Researcher: A tyrosine sits amid the mostly helical site on this target, a DUF47 family protein from a Candidatus Lokiarchaeota archaeon. The binder is a 94-residue minibinder.

Target: MKLIKDKKNELDNVNKEFLAETLNGSALLHEALSTFIDDKLKKESIEGVIEAERKCDLLKEKYTQVLFKDKRALPFLIEDRYNILMMIDSVNDKMEFFSRFLEVYPFKLYKEIKGEFKNLSNSVAQGVEELVNTAILIETDFDGAYKKTFKIEEKKREARTAKFNLLGKLYKMKDDPTRVYLTSKLVTYIYDIVAWVEETSDYLRGLIIRYPSR

Starting binder: MLEELEQQVVDALKNSGAKTAEELADVFDETLDEILENNPDLSDEDIFELLEVPLDYVFIKVNNGGSLKKGHDFFSEFFWSVISRFFRRFFRRR

The two are predicted to dock like this:
């Protein structure tokens, strides 16, 4: 009894740390994007996002070791817990990839698109925050988590609209094709974060439907 | 699924034997015609996503080539050929 309770507490603590660091990485990315939009991006901002992902990767490994070492009663199957972890890890991987791309992006953002690019950046930050909150709630409040999955879907739809508005403006610019193309990749890569957030949210919604009410 | 259509575009470009940017843009334009004919319910957003595929393919290919100047010139010709044809297509559909 004591050993089972201690391992449940360890698993919960590592999960809380992983989700908190995921949220920290998202906040650092949002700050980096804000400074980039203002033409003030510094390398230190990007390094923060990369470090947050590294910490998430270590916490993922620790969580996996605890999860598979001891068998205990959980609200979901061990496989479902692993899948949630891996899907959120992919969000972190995409945030790190984007930050590394931003580090090598050699241009200032076109003034014409700064406003809508900022809207897209906000959708990412809000989407990751809602996903983290959904992942916390799903342990104790299926109805609350279920409602949040639809809020995440709304954020993804807003982000998709912003993406296509941005691409439409970019492809009408009469400028160097390399700059236009690489700027279109900024837009696509940041959208991919929200798209994967929504994919993860869909998986969580499927879990809520398949499992008994909580 | 859009992934299957994206792979169709990649395969068409890869297997084309096209030697110029204009010829490769023709390959994409013809492939897109086939996709739209066979998939009349595609959204404008899905069609915009298909546009990314040839740009990615050619950008990567020319940056793996042996000449940076020739690669940049090829991408520039391809980019504007594809973009101009793509937007003329949207005007026709309206």
């Amino acid at each position: 009894m004591k050993l089972i309770k201690d391992k449940k507490n360890e698993l919960d603590n590592v999960n809380k740390e992983f989700l908190a660091e995921t949220l920290n990485g998202s906040a650092l990315l949002h700050e980096a994007l804000s400074t980039f939009i203002d033409d003030k991006l510094k390398k230190e901002s990007i390094e923060g996002v990369i470090e947050a992902e590294r910490k998430c990767d270590l916490l993922k490994e620790k969580y996996t070791q605890v999860l598979f070492k001891d068998k205990r009663a959980l609200p979901f199957l061990i496989e479902d817990r692993y899948n949630i972890l891996m899907m959120i890890d992919s969000v972190n991987d995409k945030m790190e990839f984007f930050s590394r791309f931003l580090e090598v992006y050699p241009f200032k953002l076109y003034k014409e698109i700064k406003g809508e690019f900022k809207n897209l950046s906000n959708s990412v930050a809000q989407g990751v925050e809602e996903l983290v909150n959904t992942a916390i709630l799903i342990e104790t409040d299926f109805d609350g988590a279920y409602k949040k999955t639809f809020k995440i879907e709304e954020k993804k739809r807003e982000a998709r609209t912003a993406k296509f508005n941005l691409l439409g403006k970019l492809y009408k610019m009469k400028d160097d094709p390399t700059r236009v193309y690489l700027t279109s990749k900024l837009v696509t890569y940041i959208y991919d974060i929200v798209a994967w957030v929504e994919e993860t949210s869909d998986y969580l919604r499927g879990l809520i439907i398949r499992y008994p009410s909580r | 699924m859009l992934e299957e259509l994206e792979q169709q575009v990649v395969d068409a470009l890869k297997n084309s034997g096209a030697k110029t940017a204009e010829e490769l843009a023709d390959v994409f334009d013809e492939t897109l015609d086939e996709i739209l004919e066979n998939n009349p319910d595609l959204s404008d957003e899905d069609i915009f996503e298909l546009l990314e595929v040839p740009l990615d393919y050619v950008f990567i290919k020319v940056n793996n080539g042996g000449s940076l100047k020739k690669g940049h010139d090829f991408f520039s010709e391809f980019f504007w050929s594809v973009i101009s044809r793509f937007f003329r297509r949207f005007f026709r559909r309206r």

How do they meet?

Modeller: That tyrosine is the target's Y171. Binder helix 3 runs past it, from target R160 and F164 to Y181 and K185, while helix 4 covers Y171 and the region around P177. All structures and binding changes here are computed, reflecting how a model rates each interface, and none is measured.

Researcher: Take H72Y+S76T in helix 4. Binder H72 hydrogen-bonds to target D176, and S76 only grazes P177.

Modeller: This mutant is a better predicted binder and becomes the parent sequence. Y72 keeps the hydrogen bond and also rests against D176, while T76 packs on P177. The larger ring and added methyl may both improve the fit, but their effects can't be separated.

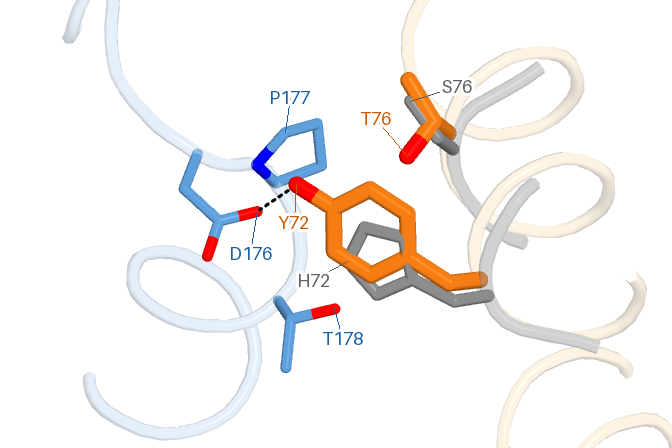
H72Y+S76T beside target D176, P177 and T178, with old side chains gray, new ones orange and target residues blue. Dashes in these pictures mark polar contacts in a single prediction; only those that persist from model to model count as bonds in the text.

Researcher: What about F79L? That helix 4 ring lies against target Y171, P177 and V180.

Modeller: It is predicted to be severely damaging, and the model no longer places the binder reliably. Leucine is still hydrophobic, but probably lacks the breadth to cover this patch.

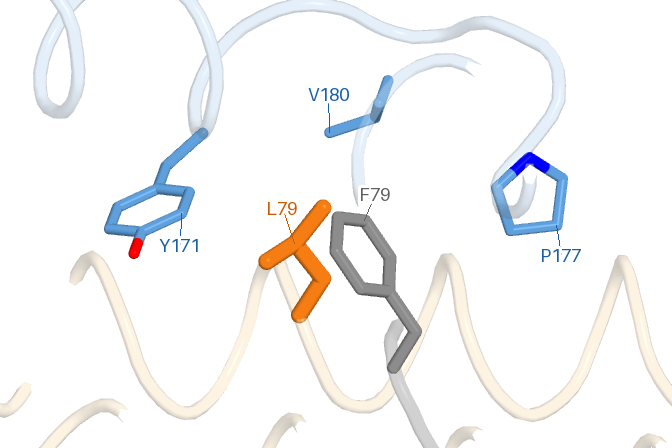
F79L with target Y171, P177 and V180.

Researcher: Binder I83, a turn further along, rests on target Y171. How does I83K fare?

Modeller: The replacement is predicted to be tolerated, with no real gain, so I83 stays. Lysine still packs on Y171 and hydrogen-bonds to the target backbone at Y171 and M173. Its long hydrocarbon stem probably stands in for isoleucine.

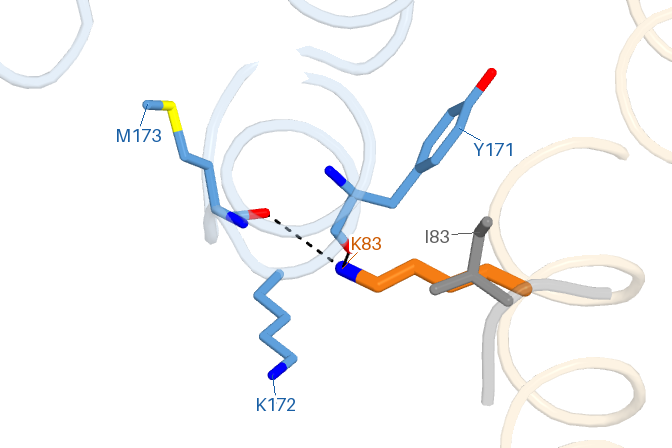
I83K with target Y171, K172 and M173.

Researcher: And F79L+F90Y? This pairs the earlier leucine with a change at F90, a helix 4 residue without steady target contact.

Modeller: That is a much poorer predicted binder, again with no dependable docking position. F79L does this alone, so all we learn about F90Y is that it offers no rescue.

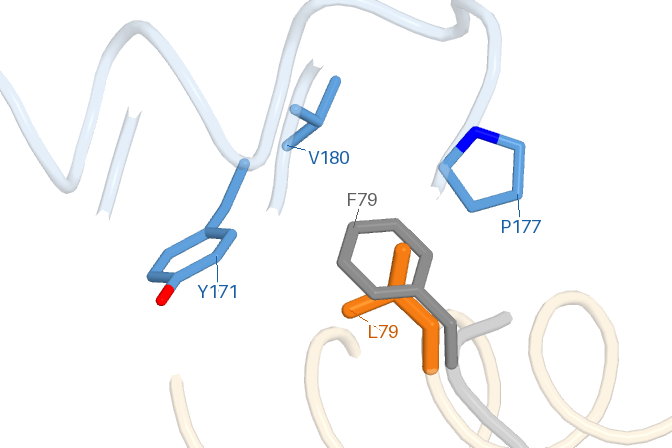
F79L, from the F79L+F90Y mutant, with target Y171, P177 and V180.

Researcher: Suppose I83A puts a methyl where isoleucine meets target Y171.

Modeller: Predicted binding suffers heavily, and the arrangement of the complex becomes uncertain. Alanine is presumably too short to reach the ring as isoleucine and lysine do.

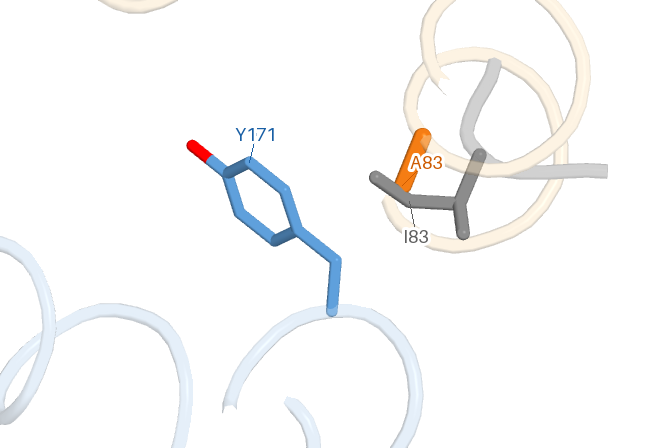
I83A with target Y171.

Researcher: In helix 3, F59 touches target Y181 and L182. What does F59I do?

Modeller: It gives a poorer predicted binder. Isoleucine retains Y181 but loses L182, probably for lack of reach. Contacts also shift at the helix's other end, where binder D44 and E45 take over from D46 in pairing with target R160.

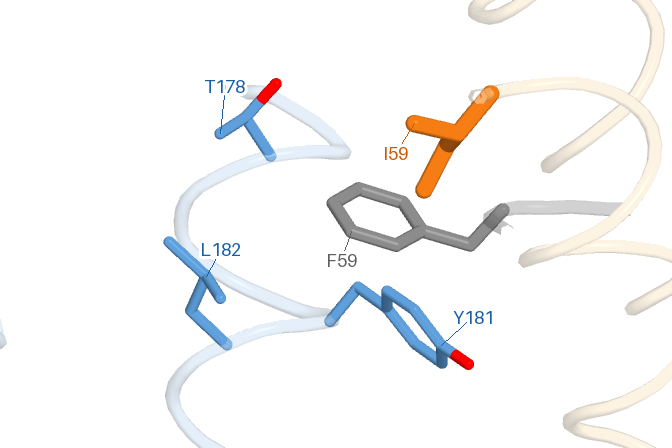
F59I with target T178, Y181 and L182.

Researcher: Consider F48Y, also in helix 3. In the parent sequence, F48 lies across target F164, L167, G168 and Y171.

Modeller: This is predicted to be advantageous, and Y48 joins the parent sequence. Tyrosine touches the same residues, its flat ring suiting the space beside the target's glycine. The contacts don't explain why the hydroxyl helps.

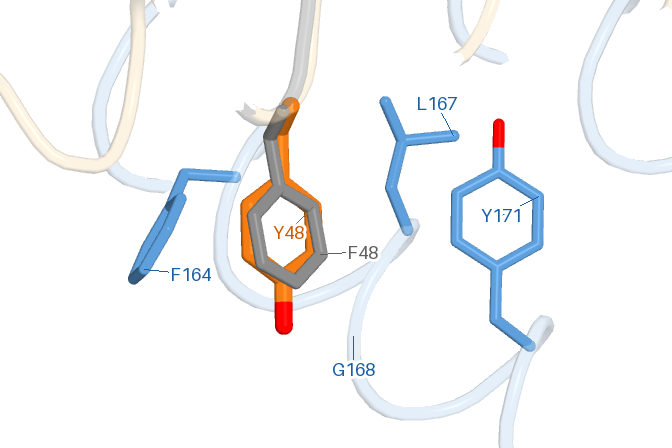
F48Y with target F164, L167, G168 and Y171.

Researcher: How about F59V, at the ring that spans target Y181 and L182?

Modeller: The model predicts a damaging replacement. Like isoleucine, valine touches Y181 and misses L182, suggesting that short, branched side chains can't bridge the pair.

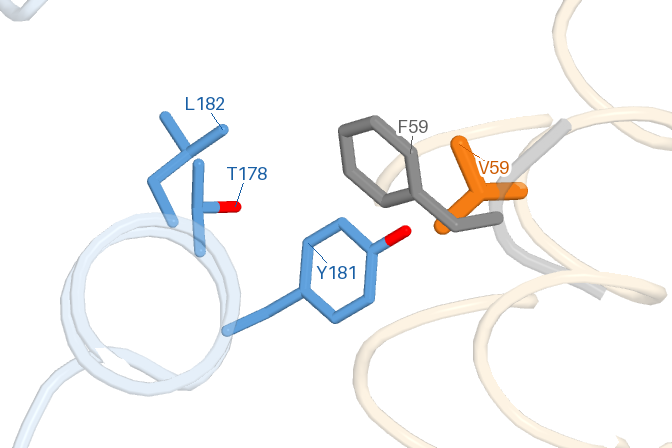
F59V with target T178, Y181 and L182.

Researcher: I83T keeps isoleucine's branching at the contact with target Y171. What happens?

Modeller: The mutant is a poorer predicted binder. Threonine makes no lasting contact with the target. Alongside alanine and lysine, this suggests that nonpolar length matters more here than branching.

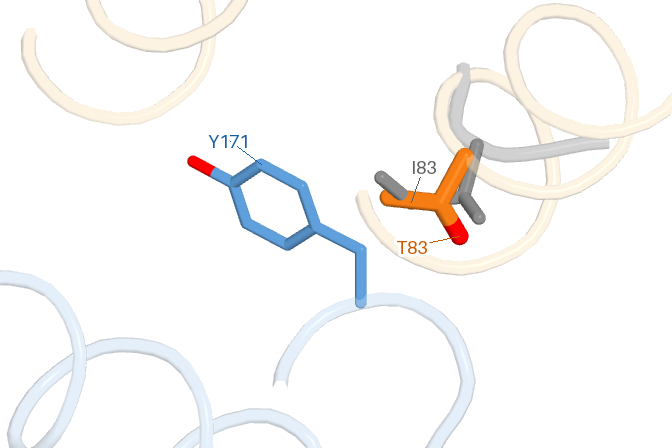
I83T with target Y171.

Researcher: Binder D44, early in helix 3, leans on target F164 in the parent sequence. What of D44Q?

Modeller: It is predicted to be strongly damaging. Glutamine loses F164, and binder Y48 loses target G168. Aspartate often stabilizes the start of a helix, which might matter here, but the contacts alone don't account for so large a drop.

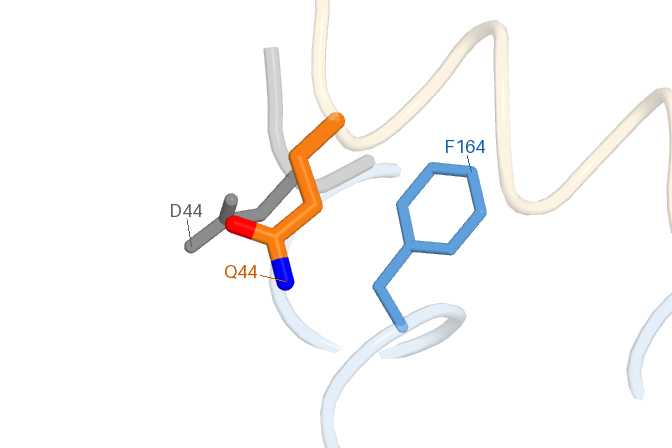
D44Q with target F164.

Researcher: Now F79Y, adding a hydroxyl to the ring on target Y171, P177 and V180.

Modeller: Here we get a better predicted binder, and Y79 is carried into the parent sequence. It keeps P177 and V180 but gives up Y171, while binder Y72 gains target T178. Helix 4 may settle more favorably with the ring preserved, though no new hydrogen bond explains the gain.

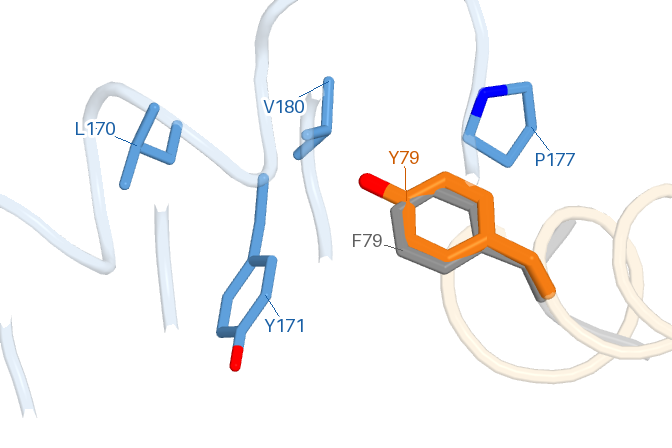
F79Y with target L170, Y171, P177 and V180.

Researcher: Take E52K+F91L. In helix 3, E52 forms a salt bridge with target K163, hydrogen-bonds to T188 and touches L167. F91, in helix 4, just brushes K172.

Modeller: Together they are predicted to be damaging. Neither new residue holds a target contact, and binder E49 loses its salt bridge to R160. Putting a positive charge near K163 is the likelier cause, although neither replacement appears alone.

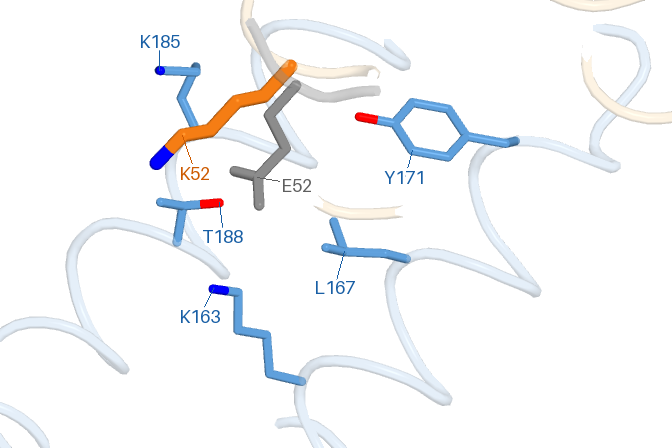
E52K with target K163, L167, Y171, K185 and T188.

Researcher: What about D41E, in a binder loop with no regular contact with the target?

Modeller: Predicted binding is essentially unchanged, and D41 stays. Glutamate keeps the charge and likewise remains clear of the target.

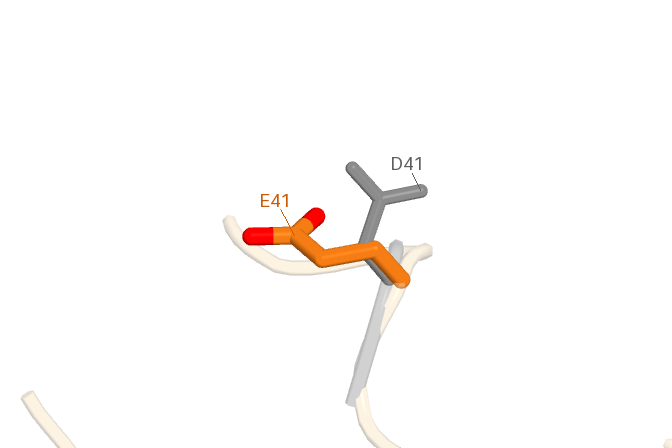
D41E, with no target residue close enough to be drawn.

Researcher: F75, in helix 4, sits against target P177 and Y181. How does F75M do?

Modeller: It is a far poorer predicted binder, with no trustworthy placement on the target. Flexible methionine probably can't replace a rigid, flat face between the proline and tyrosine rings.

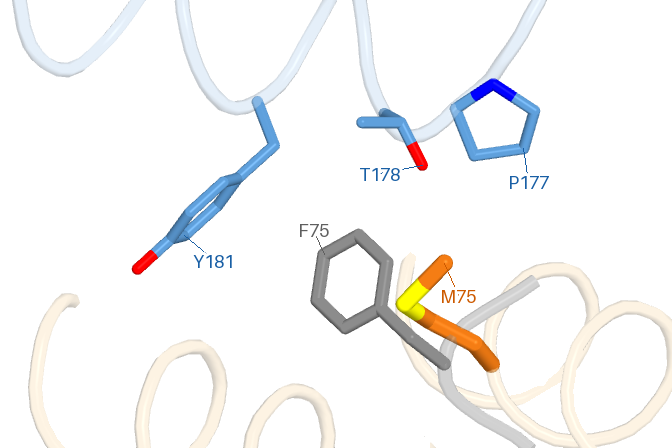
F75M with target P177, T178 and Y181.

Researcher: And D46E+L55G, both in helix 3? D46 forms a salt bridge with target R160, and L55 touches Y171 and Y181.

Modeller: The pair is predicted to be very damaging, leaving the binding geometry unresolved. Glycine removes the side chain between those tyrosines and tends to loosen helices, so I suspect it more than the conservative D46E. This mutant can't apportion the blame.

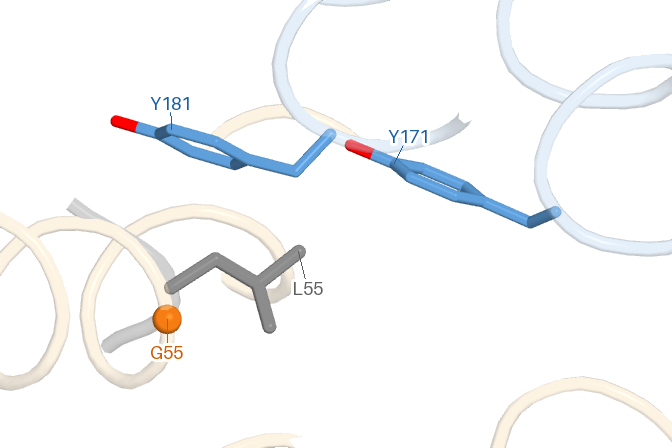
L55G, laid onto the parent sequence's pose, with target Y171 and Y181.

Researcher: Over in helix 1, L2 only skims target R160. What does L2I change?

Modeller: Very little: it is predicted to be tolerated, and the parent sequence keeps L2. Isoleucine has no persistent target contact, so that glancing touch seems dispensable.

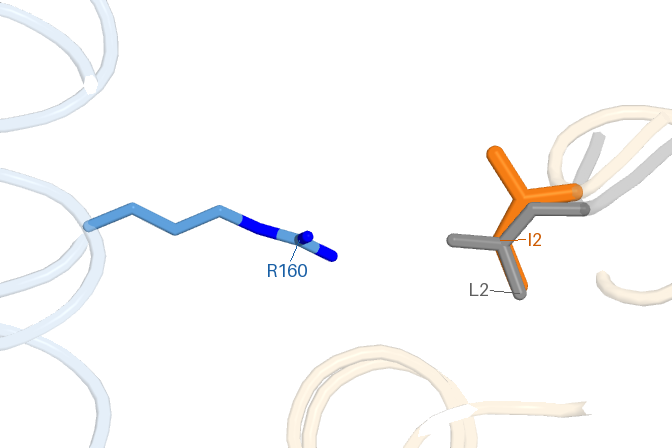
L2I with target R160.

Researcher: Consider E45W+Y79W. Binder E45 rests on target F164, and Y79 on P177 and V180.

Modeller: This mutant is a poorer predicted binder, despite touching more of the target. W45 spreads over R160, K163, F164 and Y191, and W79 adds Y171 and Y181, but binder E49 loses its salt bridge to R160. Excess bulk or the lost negative charge could be responsible, and neither tryptophan can be singled out.

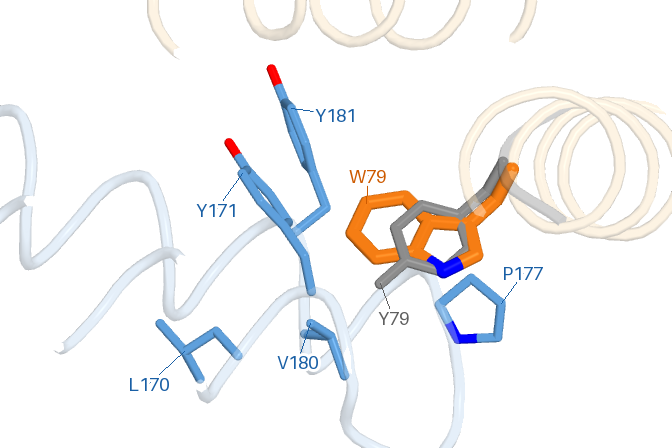
Y79W with target L170, Y171, P177, V180 and Y181.

Researcher: Binder L51, in helix 3, packs against target Y171. What about L51D?

Modeller: The prediction is that it is highly damaging. Aspartate loses Y171, and the binder's Y48, E52 and Y72 lose contacts with target G168, K163 and T178, respectively. A short, charged side chain probably fits badly against the aromatic ring and unsettles the wider interface.

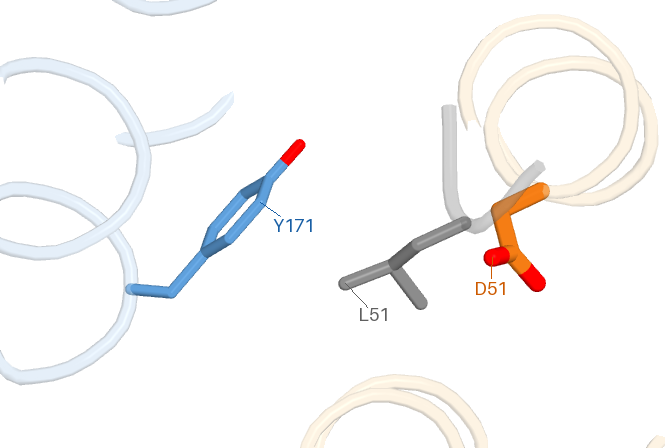
L51D with target Y171.

Researcher: Which design comes out best overall?

Modeller: The one carrying F48Y+H72Y+S76T+F79Y. It is a much better predicted binder than the starting design, with a confidently modelled interface.

Its sequence is: MLEELEQQVVDALKNSGAKTAEELADVFDETLDEILENNPDLSDEDIYELLEVPLDYVFIKVNNGGSLKKGYDFFTEFYWSVISRFFRRFFRRR

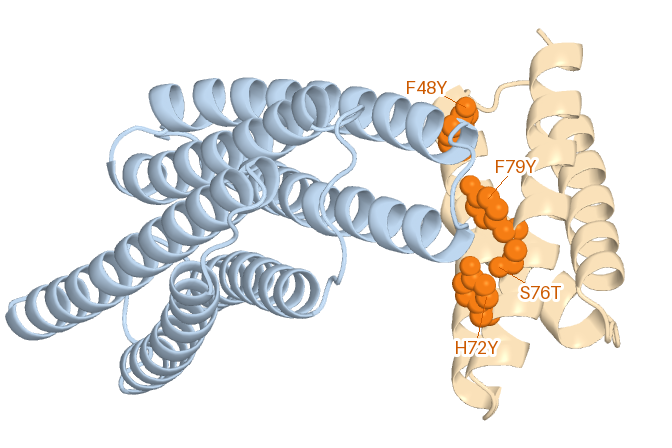
The final complex, with the target pale blue, the binder pale orange and side chains that differ from the start as orange spheres.

Researcher: So what does this target want from a binder?

Modeller: The predictions favor broad hydrophobic cover over target Y171, P177 and Y181. On the binder, that means leucine at 51, probably also at 55, and a side chain at 83 long enough to reach Y171, as isoleucine and lysine are. Aromatic rings suit the neighboring surfaces: phenylalanine at 59 and 75, and tyrosine at 48 and 79. Y72 and T76 are favored as a pair, beside target D176 and P177.

Around that core, the modelled interface matches binder D46, E49, E52 and D56 with the target's basic R160, K163 and K185, although no mutant isolates those acids. Aspartate is also clearly preferred over glutamine at 44. Positions 2 and 41 accept conservative replacements.

The predictions argue against shortening the core side chains, trading their rings for aliphatic groups or putting an acid at 51. Less certainly, they discourage a positive charge at 52 and tryptophans at 45 and 79 together, where extra contacts bring no predicted gain.